Engineer: The target is a bacterial thioredoxin-like fold domain-containing protein.

Target sequence: MSKEVWIIGVDPPCPRCALTRQRVERISKEMSVPLNIRHMIYSDLEAQAFAKSLGKETGTAKHVADKTGIHVDWDHVHAVVANPPSRPEDFDEIDGIARQWSPEMDEAIRHCQQKADSVGILMTPILVVDGQVKHHGSVPSLEQLRSWLV

Starting binder: SKNPNDSPELRRKKAEVKREIRQAKREAKEPETRATLEKYERRVDDLPDGHEAFMTLQYLKAVLREFKERRAAQ

Here is the predicted structure of the unmutated complex.
């Protein structure tokens, strides 16, 4: 029986959500029994209801920053996305806005990711596998994704 | 919701991105692509002032560049 996989992100897609989606889709194509993949937006009622069933809400790094008071250098985040200082290991396997992701983008908002649980926020991108949150707030590595999905 | 108090910088950026979306719509070959661009055009008007709006507009510009690049590769 195929695993149910939800990827909860933003629209239009940010580089982090796009890369997570593409990695999961590519892994699914490698499997003999494909994943049942759903792409959702954090503001969708179903995504919100799921988070609420865990006593949480869905949100972005901005929502976490606002709720915690964490200062994020958004000009730096914008610059890193506009001109990524490094490439993901699978750059040749991805396309579109996912190519504007870099580890530096996740690092620029790491403090928000680390505090998201403390303020009850599942931070995009959110990965749910068979109803369990496996990861949120950064792009999981290929190794992590394979461990959860294969 | 509409944002009548948008900063001058945000108003300029919204106008810039809307022009780019409209151009991309004229050049788009696929109906699904045009529908997506129409959705994005409407969303630009509704973006609230603040960092989230600027981030969203940056992502939209990247998506528009991708659409342009895909058309050029076809």
């Amino acid at each position: 029986m195929s695993k149910e996989v939800w990827i909860i992100g933003v629209d239009p897609p940010c580089p982090r959500c796009a890369l997570t989606r593409q990695r999961v889709e590519r892994i699914s194509k490698e499997m003999s029994v494909p994943l049942n993949i759903r792409h959702m937006i954090y503001s969708d009622l179903e995504a919100q209801a799921f988070a609420k069933s865990l006593g949480k809400e869905t949100g972005t790094a901005k929502h976490v920053a606002d709720k915690t008071g964490i200062h994020v250098d958004w000009d730096h985040v914008h610059a890193v996305v506009a001109n990524p200082p490094s490439r993901p290991e699978d750059f040749d396997e991805i396309d579109g806005i996912a190519r504007q992701w870099s580890p530096e983008m996740d690092e620029a908002i790491r403090h928000c990711q680390q505090k998201a649980d403390s303020v009850g926020i599942l931070m995009t991108p959110i990965l749910v596998v068979d109803g369990q949150v496996k990861h949120h707030g950064s792009v999981p590595s290929l190794e992590q994704l394979r461990s959860w999905l294969v | 919701s509409k944002n009548p108090n948008d900063s001058p910088e945000l108003r300029r950026k919204k106008a810039e991105v809307k022009r780019e979306i409209r151009q991309a719509k004229r050049e788009a070959k696929e109906p699904e692509t045009r529908a997506t661009l129409e959705k994005y055009e409407r969303r630009v008007d509704d973006l609230p002032d603040g960092h989230e709006a600027f981030m969203t507009l940056q992502y939209l510009k990247a998506v528009l560049r991708e659409f342009k690049e895909r058309r050029a590769a076809q």

Analyst: All structures and binding outcomes here are computed predictions, not measurements.

Engineer: The first trial makes Y40N and F54Q. Binder Y40 hydrogen-bonds to target D11 and rests against P12, while binder F54 only grazes target H78. Is the variant expected to keep, gain or lose binding?

Analyst: Likely to lose binding, with no reliable placement on the target. Asparagine may be too short to replace the tyrosine, though either substitution could be responsible. The starting design remains the reference.

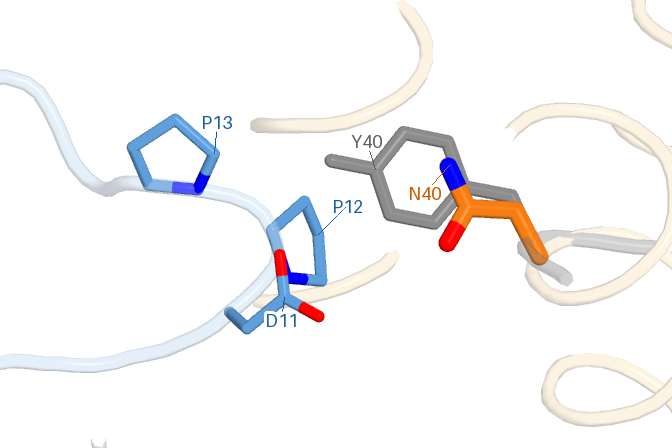
Y40N is overlaid on the earlier pose, with the old side chain gray, the new one orange, and target D11, P12 and P13 blue. In every panel, a dashed line is a polar contact in that particular model; the description keeps to bonds found in a majority of the models.

Engineer: Binder Y59 lies against target C14, P15 and I97. Would the binder bind better or worse after Y59I?

Analyst: Worse, the prediction suggests, and no clear binding position emerges. A branched isoleucine probably cannot cover this patch as a flat ring does.

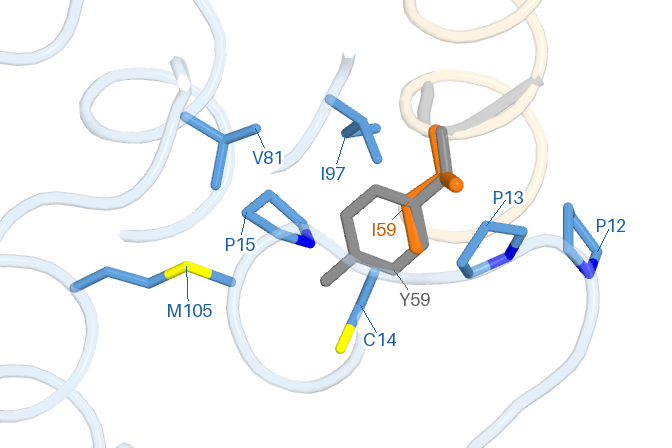
Y59I is overlaid on the earlier pose among target P12, P13, C14, P15 and I97.

Engineer: Binder L47 sits in a loop without lasting target contact. What's L47E likely to do to binding?

Analyst: Likely enhance it greatly, so this becomes the reference. The glutamate makes no lasting contact either, but the binder shifts. Its D49 gains a salt bridge to target K62, and its H51 packs against and hydrogen-bonds to target H78. Binder K39, E52 and M55 release target D11, K62 and W74, respectively. The benefit seems indirect, perhaps through a rearranged loop.

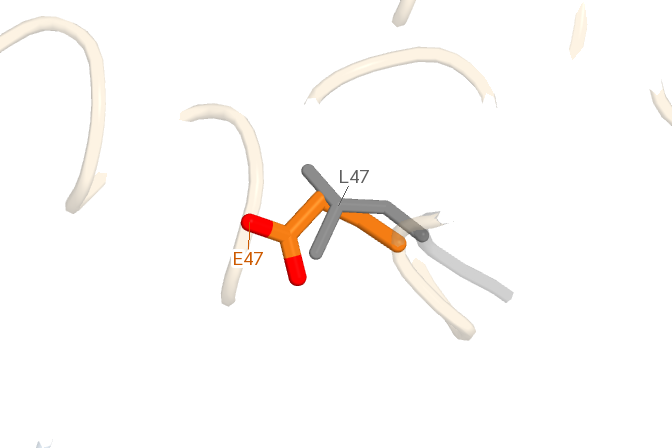
L47E is shown with no target residue near enough to draw.

Engineer: Binder D45, in helix 2, also lacks a steady target partner. Should D45K keep, gain or lose binding?

Analyst: It is expected to lose a great deal. The lysine finds no partner, and the binder moves, breaking the polar links from its Y40 and R43 to target D11. Reversing the charge may disturb how this helix sits.

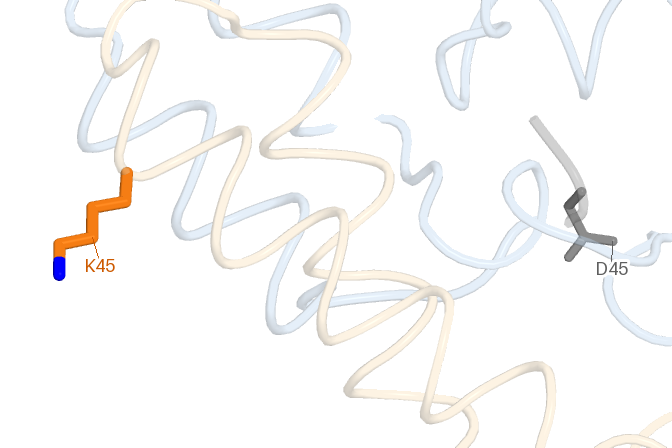
D45K is shown with the old binder overlaid on the new pose and no target residue nearby.

Engineer: Next come R43Y, Q58H and E66R. Binder R43 holds target D11 by a salt bridge and a backbone hydrogen bond. Binder Q58 touches target V81 and hydrogen-bonds to Q100, and binder E66 lies near the similarly charged target D95. Better or worse?

Analyst: Much worse in the prediction, with no dependable pose. Any relief of charge repulsion may be outweighed by disrupting the other contacts, but the effects cannot be separated.

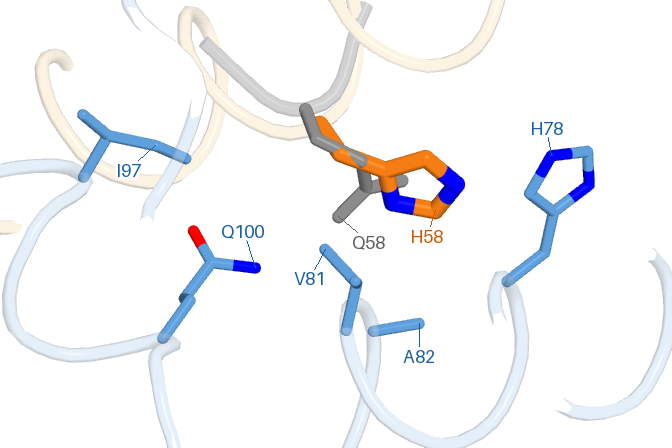
Q58H is overlaid on the earlier pose near target H78, V81, A82, I97 and Q100.

Engineer: Binder R65, like Q58, hydrogen-bonds to target Q100. What are Q58N and R65K likely to do?

Analyst: Likely diminish binding sharply. Binder N58 only brushes target H78, and binder K65 has no lasting contact. The pose shifts, breaking the salt bridge to target K62 despite some new contacts elsewhere. Both substitutions preserve chemistry but shorten the side chain, suggesting that reach matters.

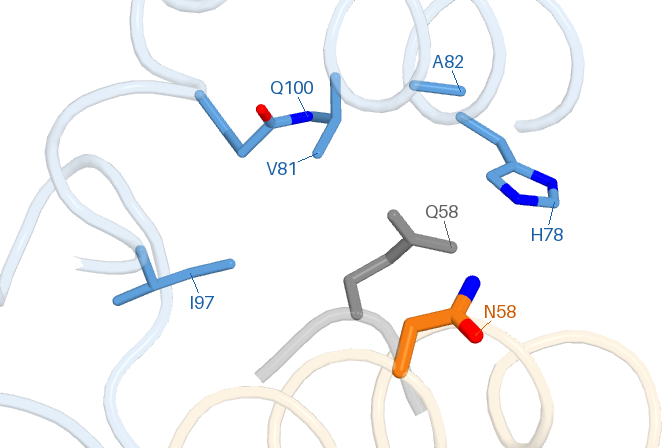
Q58N is shown with target H78, V81, A82, I97 and Q100.

Engineer: R43Q alters the arginine holding target D11, and G50Y replaces a helix 3 glycine with no steady contact. Is the pair expected to keep, gain or lose binding?

Analyst: Likely to gain binding, and both enter the reference. Binder Q43 gives up the salt bridge but still bonds to the backbone of target D11, while binder Y50 settles against target H78. The added ring packing plausibly helps, although neither substitution is tested alone.

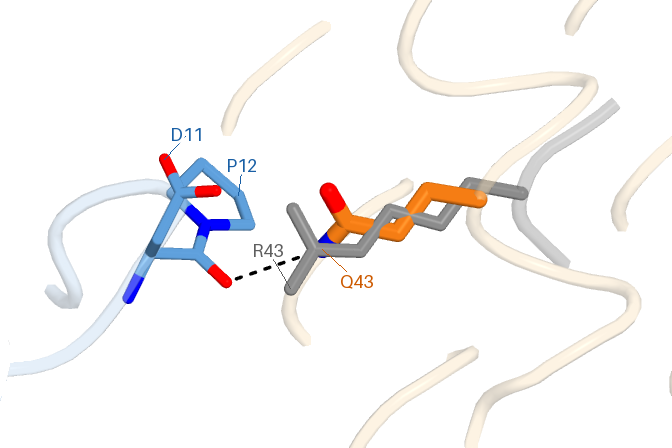
R43Q is shown beside target D11 and P12.

Engineer: Binder Q58 now touches only target V81, while binder E52 and F67 have no steady target partners. Would binding be better or worse after E52Q, Q58M and F67E?

Analyst: Better, as modelled, and all three carry forward. Binder M58 spans target V81 and A82, a nonpolar patch that should suit methionine. Binder Q52 skims target D11, binder E67 stays uninvolved, and binder R65 gains a hydrogen bond to the backbone of target G96. The credit belongs to the set.

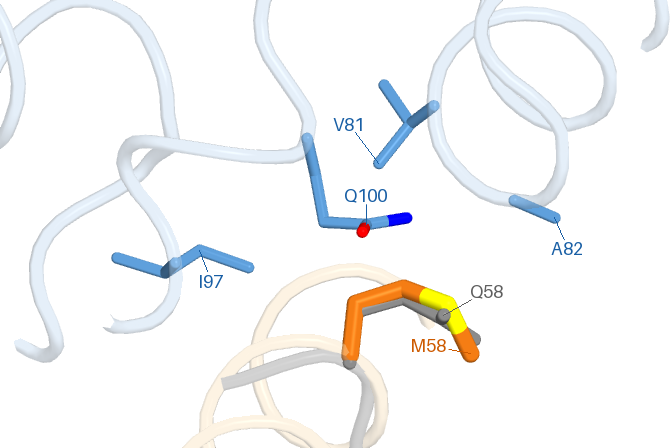
Q58M is shown with target V81, A82, I97 and Q100.

Engineer: Binder Y40 still engages target D11 and P12, and binder F54 now leans on target H78. What are Y40I and F54V likely to do?

Analyst: Likely diminish binding. Binder V54 still meets target H78, but binder I40 loses contact, and binder T56 leaves target P12. The tyrosine's ring and hydroxyl are probably missed, though the valine may contribute.

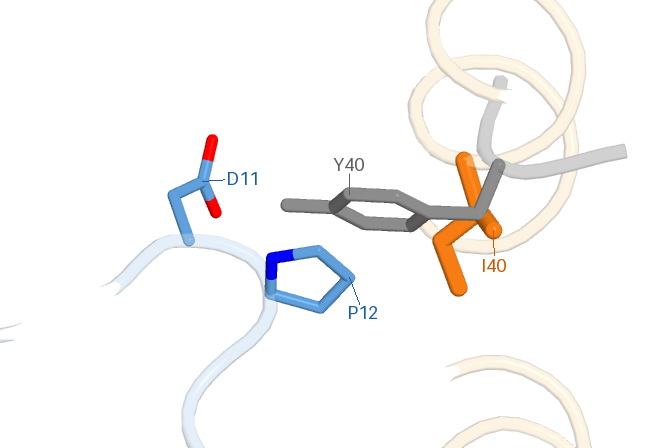
Y40I is shown beside target D11 and P12.

Engineer: Consider H51D, F54H and Y59L. Binder H51 meets target W74 and H78, binder F54 shares that histidine, and binder Y59 covers target P12, P13 and I97. Will binding be kept, gained or lost?

Analyst: A heavy loss is predicted, without a convincing pose. Changing these rings together may strip too much packing from helix 3, but no single substitution can be blamed.

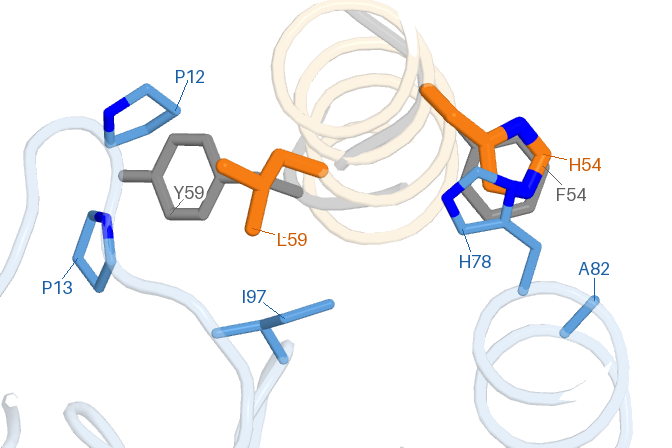
Y59L and F54H are overlaid on the earlier pose with target P12, P13, H78, A82 and I97.

Engineer: Binder A62 sits against target G96 and I97. Would the binder bind better or worse after A62W?

Analyst: Worse, by prediction. Tryptophan keeps those contacts and also reaches target R99 and Q100. However, binder R65 loses its hydrogen bonds to target G96 and Q100, and binder D49 loses its salt bridge. The bulk probably displaces useful polar contacts.

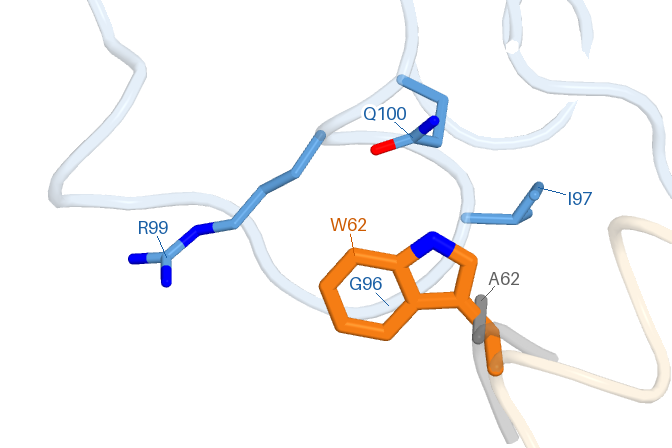
A62W is shown with target G96, I97, R99 and Q100.

Engineer: Binder M55 touches target P15 and V81. Binder E66 lies against target D95 and G96, bonding to the latter's backbone. What are M55Q and E66P likely to do?

Analyst: Likely weaken binding severely. Binder Q55 scarcely reaches target V10 and C14, and binder P66 has no lasting contact. A polar amide may suit the nonpolar patch poorly, and proline may distort the helix.

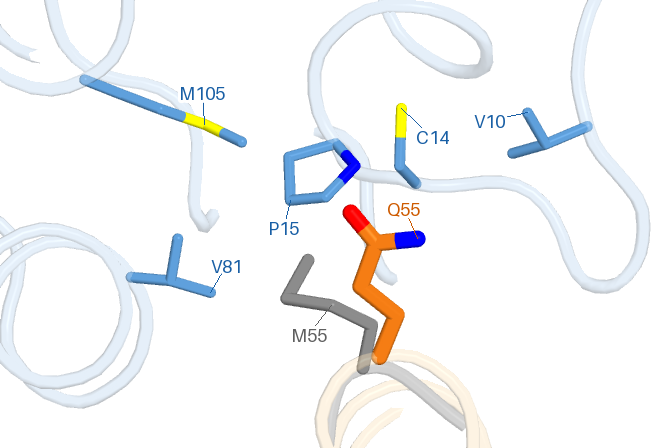
M55Q is shown with target V10, C14, P15, V81 and M105.

Engineer: Y59H changes the ring covering target P12, P13 and I97. Is it expected to keep, gain or lose binding?

Analyst: Likely to keep it, so the reference stays. Histidine loses target I97 but covers both prolines and hydrogen-bonds to the backbone of P13. Given the isoleucine and leucine variants, a flat ring seems to be what matters.

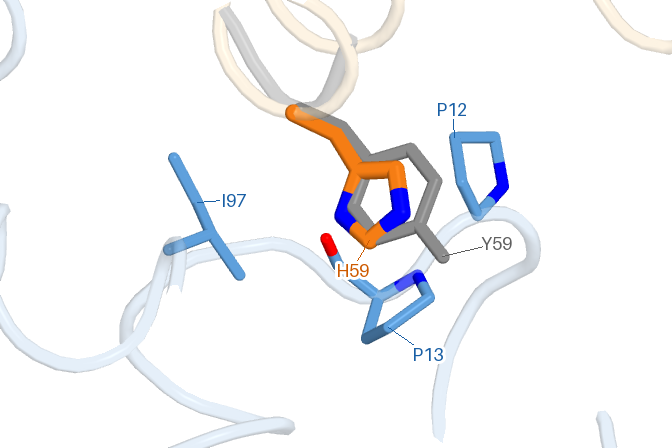
Y59H is shown with target P12, P13 and I97.

Engineer: Binder T33, in helix 2, has no steady target contact. Better or worse after T33V?

Analyst: Neither, predicted binding is similar. Valine also stays out of the interface, which probably explains it. The reference keeps threonine.

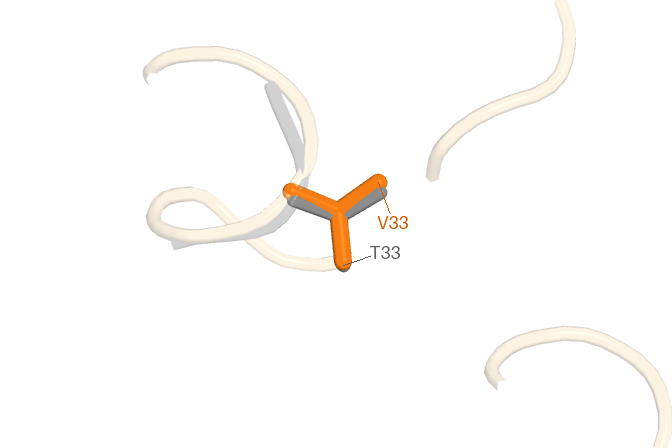
T33V is shown with no target residue near enough to draw.

Engineer: Binder Y40 engages target D11 and P12, binder D49 pairs with target K62, and binder A62 meets target G96 and I97. What are Y40A, D49F and A62S likely to do?

Analyst: Likely diminish binding greatly. Binder A40 loses contact, and binder F49 touches target K62 and W74 but cannot form a salt bridge. Serine retains the alanine's contacts, so I suspect the other substitutions, though none is isolated.

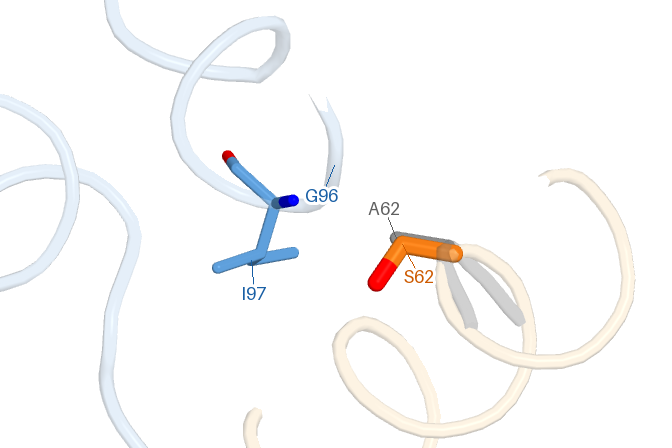
A62S is shown beside target G96 and I97.

Engineer: Binder F54 rests on target H78, and binder M55 on target P15 and V81. Should F54L with M55K keep, gain or lose binding?

Analyst: A large loss is expected, and no reliable pose remains. Burying lysine's charge against nonpolar residues is a plausible cause, possibly compounded by removing the neighbouring ring.

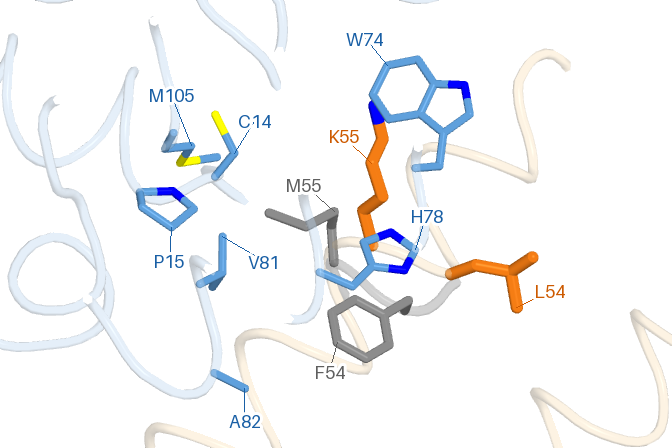
M55K and F54L are overlaid on the earlier pose near target P15, W74, H78 and V81.

Engineer: Which design comes out best overall?

Analyst: The one carrying R43Q, L47E, G50Y, E52Q, Q58M and F67E. It is predicted to bind far better than the start, with a confidently modelled interface.

Its sequence: SKNPNDSPELRRKKAEVKREIRQAKREAKEPETRATLEKYERQVDDEPDYHQAFMTLMYLKAVLREEKERRAAQ

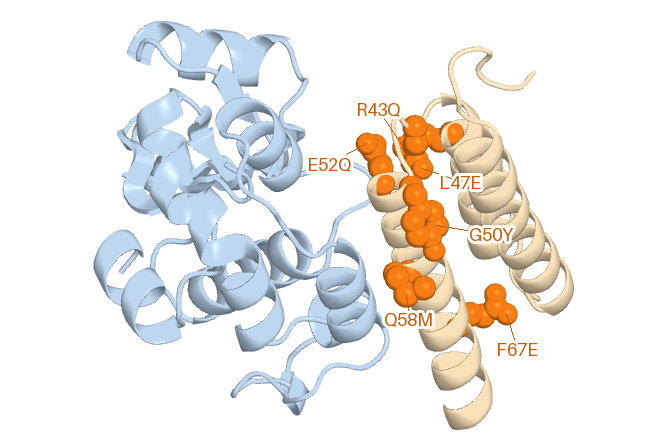
The final complex shows the target in pale blue and the binder in pale orange, with side chains that differ from the start as orange spheres.

Engineer: What does this target want from a binder?

Analyst: The predictions favor rings and nonpolar side chains along binder helix 3. That means Y50, H51 and F54 around target H78, methionines at 55 and 58 over target P15, V81 and A82, and tyrosine or histidine at 59 against target P12 and P13. Small alanine at 62 suits target G96 and I97.

They also favor polar anchors around that core: binder Y40 and Q43 on target D11, binder D49 on target K62, and binder R65 on target G96 and Q100. Glutamate at binder position 47 helps without steady contact.

They disfavor isoleucine at binder position 59, tryptophan at 62 and lysine at 45. Less certainly, because these come in combinations, they argue against shrinking binder Y40, shortening 58 or 65, putting polar or charged residues at 55, and placing proline at 66.